Designing a minibinder against a Burkholderiaceae helix-turn-helix protein

How does a small helical protein grip a surface that mixes charged, polar and nonpolar groups? Our target, a helix-turn-helix domain-containing protein from Burkholderiaceae, presents arginines, histidines and tyrosines alongside small residues such as alanine and glycine, spread over helices, strands and a loop. A binder has to fit these shapes and repay any polar group that it strips of water.

The target sequence, possibly one domain of the protein: MPGISKRQTMSLEAQRKLALDALLNGPKHTYHFRALGCSHPAARVQELIRMGFPIVSSRITATDSDGFTHHGVAMYELLPDKPQRDLFSEPETIQ

The 78-residue starting binder: NKIEFDDIWEMSDAFWIAMFKNNGDAEKARKKLLKQGMSRSQLRRVLRKLRRDVERGISLGDRAEELFKRYEKWYNSQ

All structures and binding changes here are computed, and none has been measured. Each variant is made from, and compared with, the best design so far, which we call the reference.

In the binder's first helix, Ala14 only grazes the target's Arg59. What happens when A14L puts a larger hydrocarbon there?

Prediction: The variant ranks far worse, and the model cannot place it on the target with confidence. Leucine may need more room than this spot offers, though without a reliable structure that is an inference.

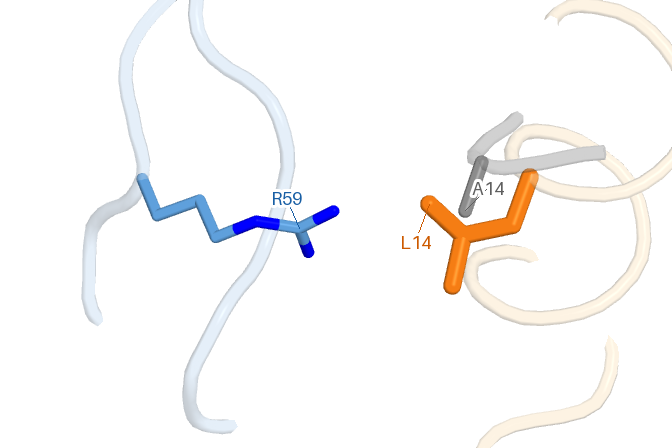
The change A14L is shown near Arg59, with the old side chain gray, the new one orange and the target's residues blue. Dashes in these pictures mark polar contacts in a single prediction; a bond that most other predictions lack is treated as absent in the text.

The binder's Asp7 rests against the target's His70, while Glu10 hydrogen-bonds to Tyr31 and His70 and lies against Gly72 and Val73. Binder Phe20 meets the target's Ala43, Gln46 and Arg50, and Ala14 is again near Arg59. How does D7V/E10A/A14K/F20Y fare?

Prediction: It is expected to be a much weaker binder, with no dependable pose. The changes remove two negative charges and add a positive one near an arginine-bearing surface, which may be unfavorable, but we cannot blame any one of them.

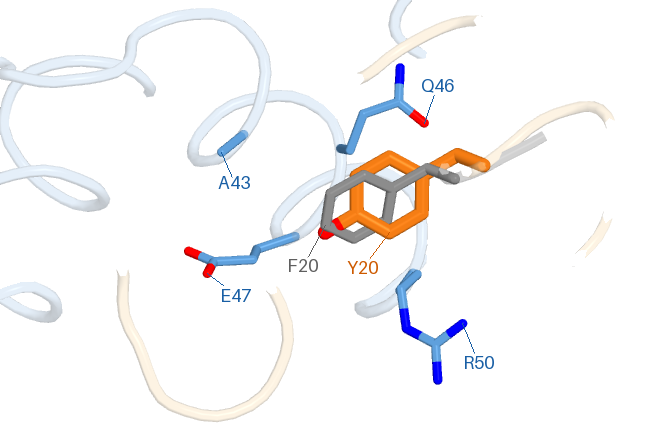
F20Y is overlaid on the earlier pose, beside target Ala43, Gln46, Glu47 and Arg50.

Now take E10G/A14S/I17V/D53P. Besides Glu10 and Ala14, it replaces the binder's Ile17, which brushes the target's Ala42, Gln46, Ser57, Arg59 and Tyr76, and Asp53 in the third helix, which hydrogen-bonds to the target's His40. What do you expect?

Prediction: The modelled interface deteriorates sharply, and the binder's position becomes uncertain. Glycine and proline both tend to destabilize helices, so the fold may suffer, although the individual effects cannot be separated.

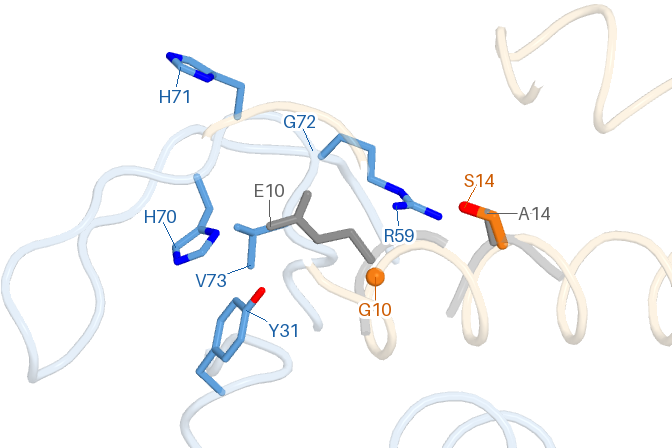
E10G and A14S are overlaid on the earlier pose, with target Tyr31, Arg59 and His70 through Val73.

Lys73, in the binder's fourth helix, has no lasting contact with the target. Does K73A matter?

Prediction: The change is predicted to be very harmful, leaving no trustworthy complex. The contacts do not explain this.

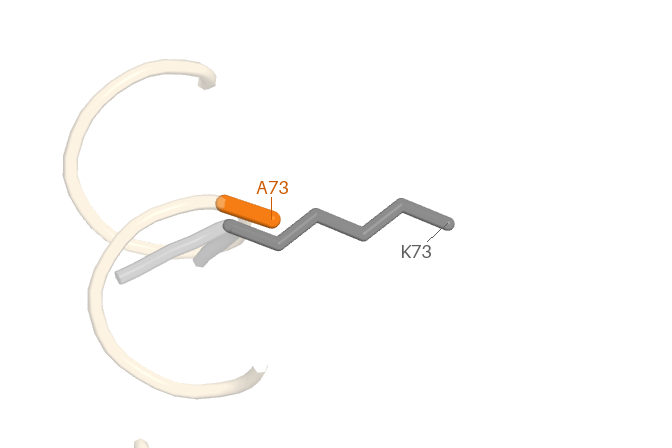
K73A is shown with no target residue near enough to draw.

Arg70, in the same binder helix, likewise makes no steady contact. What about R70K, which keeps the positive charge?

Prediction: This variant ranks far below the reference, and its placement is unresolved. Again the interface offers no explanation. The starting design's modelled pose may simply be easy to upset, so we should be cautious about reading chemistry into each loss.

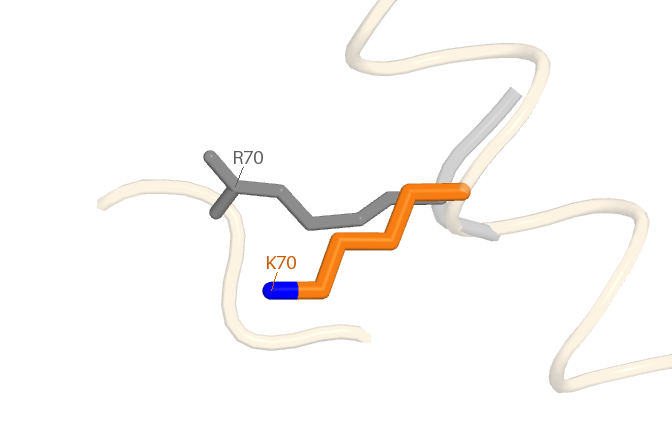
R70K is overlaid on the earlier pose, with no target residue close enough to appear.

Return to the binder's Asp53 and its hydrogen bond with the target's His40. What does D53L do on its own?

Prediction: The variant is predicted to bind more weakly, and no clear pose emerges. Leucine resembles aspartate in its branching, but its side chain cannot accept a hydrogen bond, which may account for the loss.

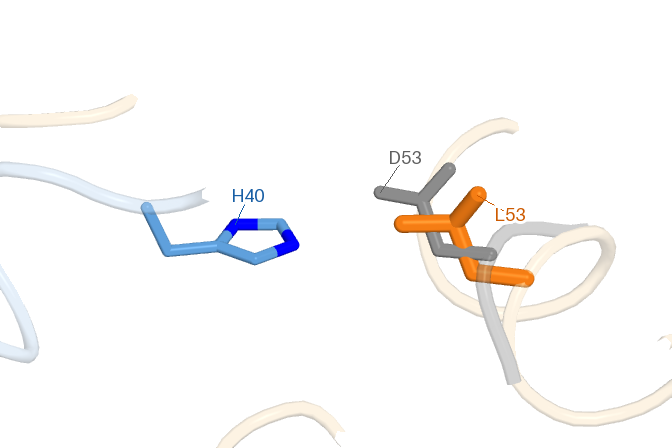
D53L is overlaid on the earlier pose, next to target His40.

Ile58 sits in a binder loop, in faint contact with the target's Ser39 and His40. How much does I58V, the removal of one carbon, alter things?

Prediction: The design ranks much worse and cannot be positioned reliably. Such light contacts do not account for so large an effect.

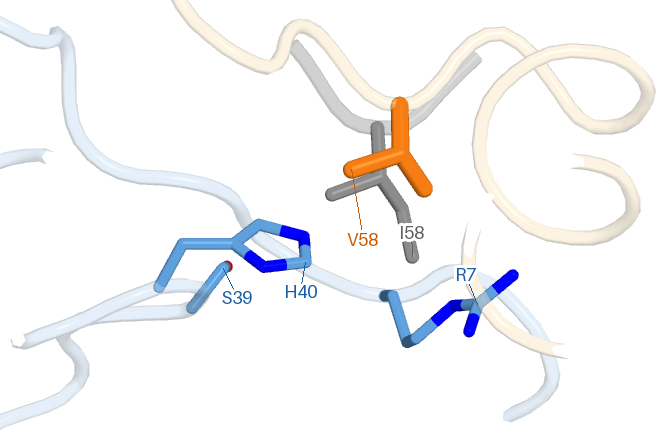
I58V is overlaid on the earlier pose, near target Arg7, Ser39 and His40.

Trp16, in the binder's first helix, lies against the target's Ala42 and Ala43. What follows from W16H, which substitutes a smaller, more polar ring?

Prediction: We get what is expected to be a far weaker binder, without a settled pose. Histidine would cover the alanines less fully, and that may matter in this particular design, but it does not establish a general need for tryptophan.

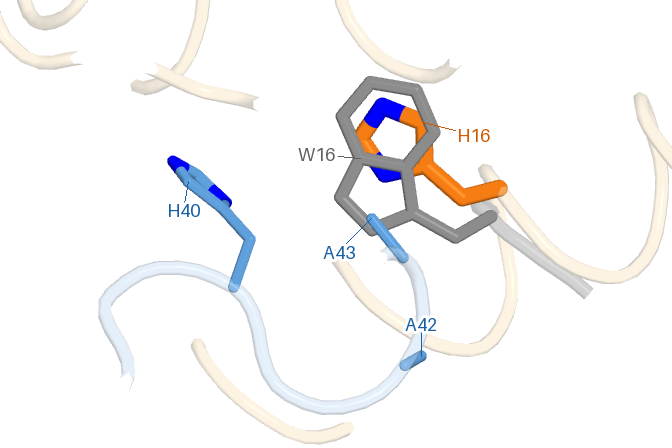
W16H is overlaid on the earlier pose, with target His40, Ala42 and Ala43.

The binder's Glu10 hydrogen-bonds to the target's Tyr31 and His70 and adjoins Gly72 and Val73. What if E10R reverses its charge?

Prediction: The modelled interface deteriorates greatly, and the complex is left in doubt. A long, charged side chain is plausibly hard to accommodate against the shallow, nonpolar surface of Gly72 and Val73.

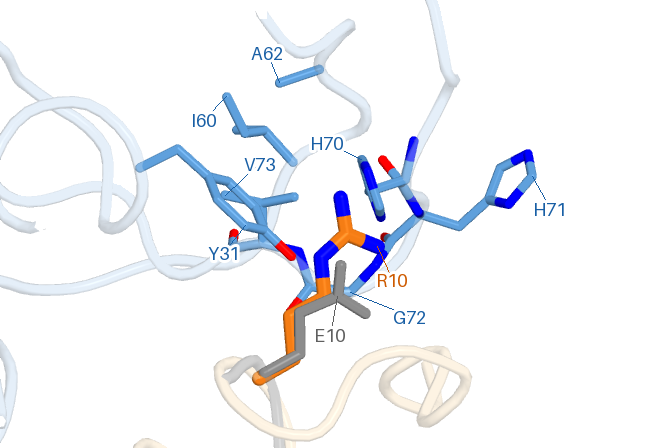
E10R is overlaid on the earlier pose, among target residues including Tyr31, His70, Gly72 and Val73.

Ala64, in the binder's fourth helix, just reaches the target's Ala43. How does the aromatic ring of A64F affect binding?

Prediction: The change is predicted to be severely harmful, and the model finds no convincing arrangement. The ring may crowd the target's helix or the binder's own core.

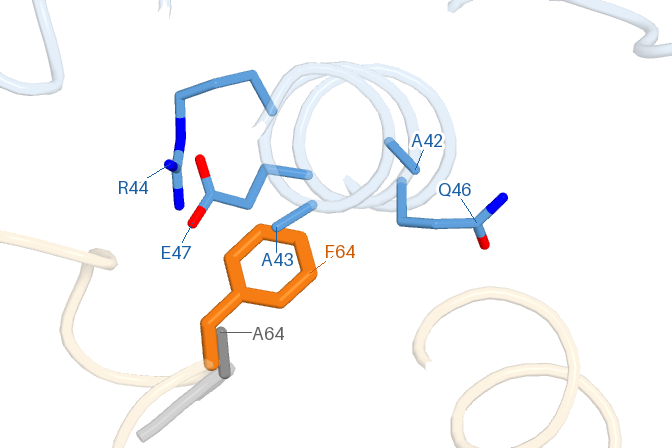
A64F is overlaid on the earlier pose, facing target Ala42, Ala43, Arg44, Gln46 and Glu47.

In a binder loop, Leu60 nestles against the target's His40, and a backbone hydrogen bond links it to Arg44. What is the effect of L60R?

Prediction: This variant is predicted to bind far more weakly, with its position undetermined. A likely reason is that it trades a nonpolar contact for a positive charge close to the target's Arg44.

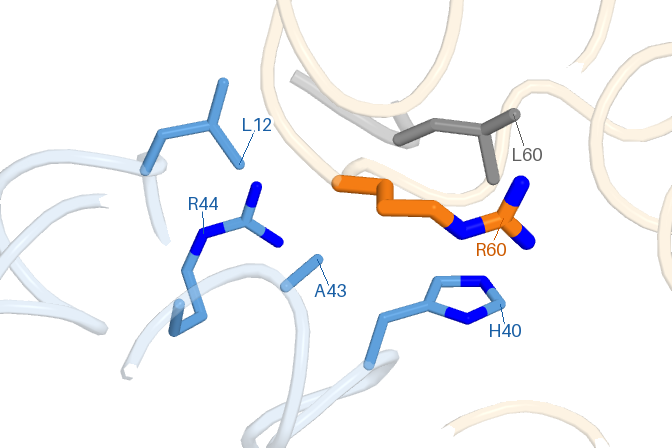
L60R is overlaid on the earlier pose, with target Leu12, His40, Ala43 and Arg44.

The binder's Ile17 lightly meets the target's Ala42, Gln46, Ser57, Arg59 and Tyr76. What does I17V do without accompanying changes?

Prediction: It ranks far worse, and no reliable pose remains. Valine may be too short to maintain contacts that are already marginal.

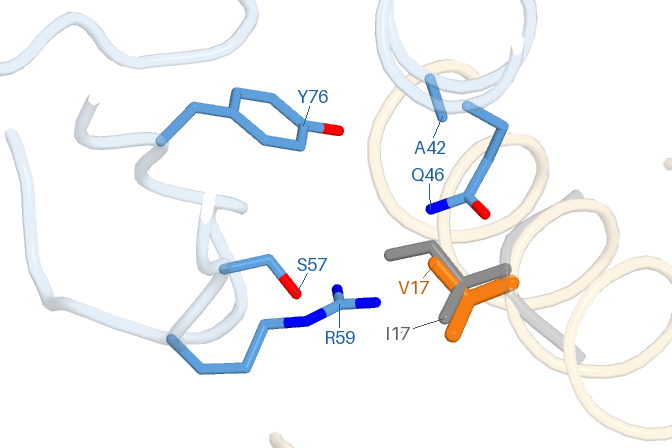
I17V is overlaid on the earlier pose, near target Ala42, Gln46, Ser57, Arg59 and Tyr76.

Consider the binder's Glu10 again, with its hydrogen bonds to the target's Tyr31 and His70. How does E10A perform alone?

Prediction: The variant is predicted to bind much more tightly, and it becomes the reference. Ala10 gives up those hydrogen bonds but stays against the target's Gly72 and Val73. The binder's Asp13 gains a hydrogen bond to the backbone of target Ala74, while its Asp6 loses one to His71.

Perhaps glutamate's bonds do not repay the cost of burying its charge, whereas alanine fits the nonpolar patch and favors the helix. That reading also suits the poor result with arginine. Notice that E10A appeared in an earlier combination that ranked far worse, so a group's outcome is no verdict on each member.

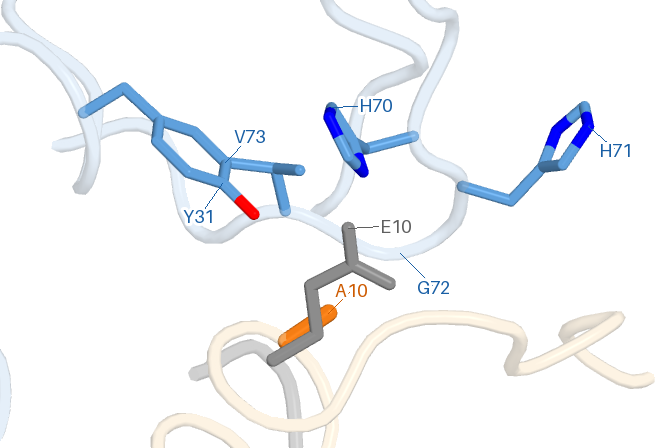
E10A is shown with target Tyr31, His70, His71, Gly72 and Val73.

With Ala10 in place, turn to Ser12 in the binder's first helix, which skims the target's His40. What does S12V bring?

Prediction: The modelled interface improves, and this variant is the new reference. Val12 still makes only glancing contact with His40, and the differences lie elsewhere. The binder's Asp6 regains its hydrogen bond to His71, Asp7 settles against Tyr31, and Trp16 hydrogen-bonds to His40. Meanwhile Ala10 loses contact with Val73, and Asp13 loses its bond to Ala74. Valine may act indirectly, by adjusting how the helix sits.

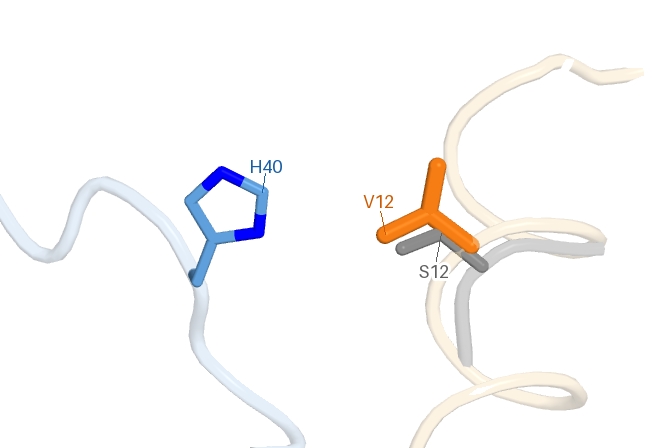
S12V is shown beside target His40.

In this reference, the binder's Ala10 touches the target's Gly72, and Trp16 hydrogen-bonds to His40 while covering Ala42 and Ala43. Binder Ile58 brushes the target's Gln8, Ser39 and His40, and Arg63, in the fourth helix, sits near the like-charged Arg50. What comes of A10V/W16Q/I58R/R63E?

Prediction: It is expected to be a stronger binder, and all four changes are carried forward. Val10 reaches the target's Tyr31, Gly72 and Val73, and Glu63 forms a salt bridge with Arg50. Gln16 only grazes the residues tryptophan contacted, and Arg58 has no steady partner. Elsewhere the binder's Ile3 gains contact with Gly72 and Ile17 with Ala42, while Asp6 leaves His71 to hydrogen-bond with His70.

Fuller nonpolar contact at position 10 and the switch from repulsion to attraction at 63 are plausible contributors, but neither is tested alone. We also see that Trp16 and Ile58 can be replaced in this setting.

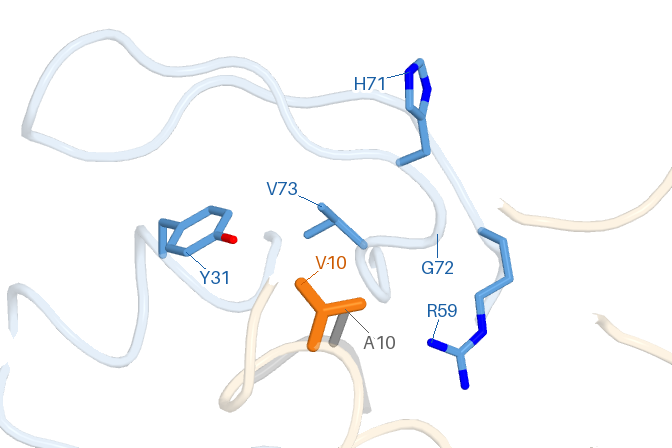
A10V is shown with target Tyr31, Arg59, His71, Gly72 and Val73.

The binder's Phe20, in the first helix, now lies across the target's Ala42, Ala43 and Gln46. What happens with F20I, which exchanges the ring for a branched hydrocarbon?

Prediction: The variant ranks worse, so the reference stays. Ile20 keeps only the contact with Gln46, although the binder's Asp13 newly touches the target's Pro41. Isoleucine apparently lacks the reach and broad face needed to cover the alanines.

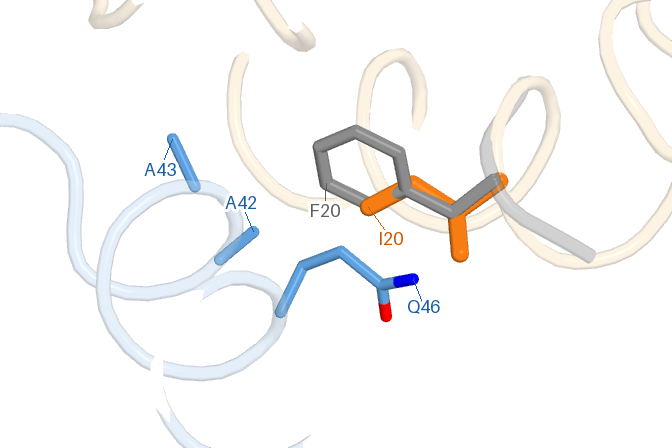
F20I is shown against target Ala42, Ala43 and Gln46.

The best design overall therefore carries E10V/S12V/W16Q/I58R/R63E. It ranks far better than the start, and its interface is predicted with confidence.

Its sequence: NKIEFDDIWVMVDAFQIAMFKNNGDAEKARKKLLKQGMSRSQLRRVLRKLRRDVERGRSLGDEAEELFKRYEKWYNSQ

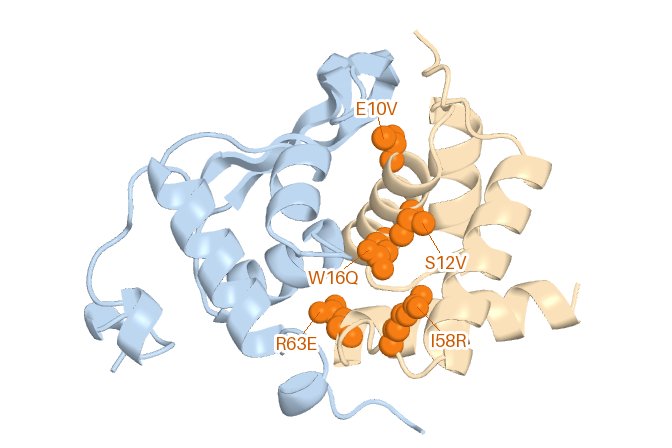
The whole final complex has the target in pale blue, the binder in pale orange, and side chains that differ from the start as orange spheres.

So what does this target want? The predictions favor a small nonpolar residue, alanine or valine, at binder position 10, facing the target's Gly72 and Val73. Along the same helix they favor isoleucine at 17 against Ala42 and Tyr76, phenylalanine at 20 over Ala42, Ala43 and Gln46, and valine over serine at 12. They also favor keeping Leu60 against the target's His40 and, on evidence from a combined variant, an acidic residue at 63 opposite Arg50.

The rest of the modelled interface comes from the binder's Asp6, Asp7 and Asp13, which hydrogen-bond to the target's His70, Tyr31 and Thr30 respectively, with Ile3 against Arg59, His71 and Gly72 and Trp9 against Arg34. None of these is varied alone. The predictions argue against glutamate or arginine at binder position 10, arginine at 60, isoleucine at 20, leucine at 53, and added bulk at 14 or 64. Most of those warnings come from a starting design that even distant changes upset, so they may depend on that context.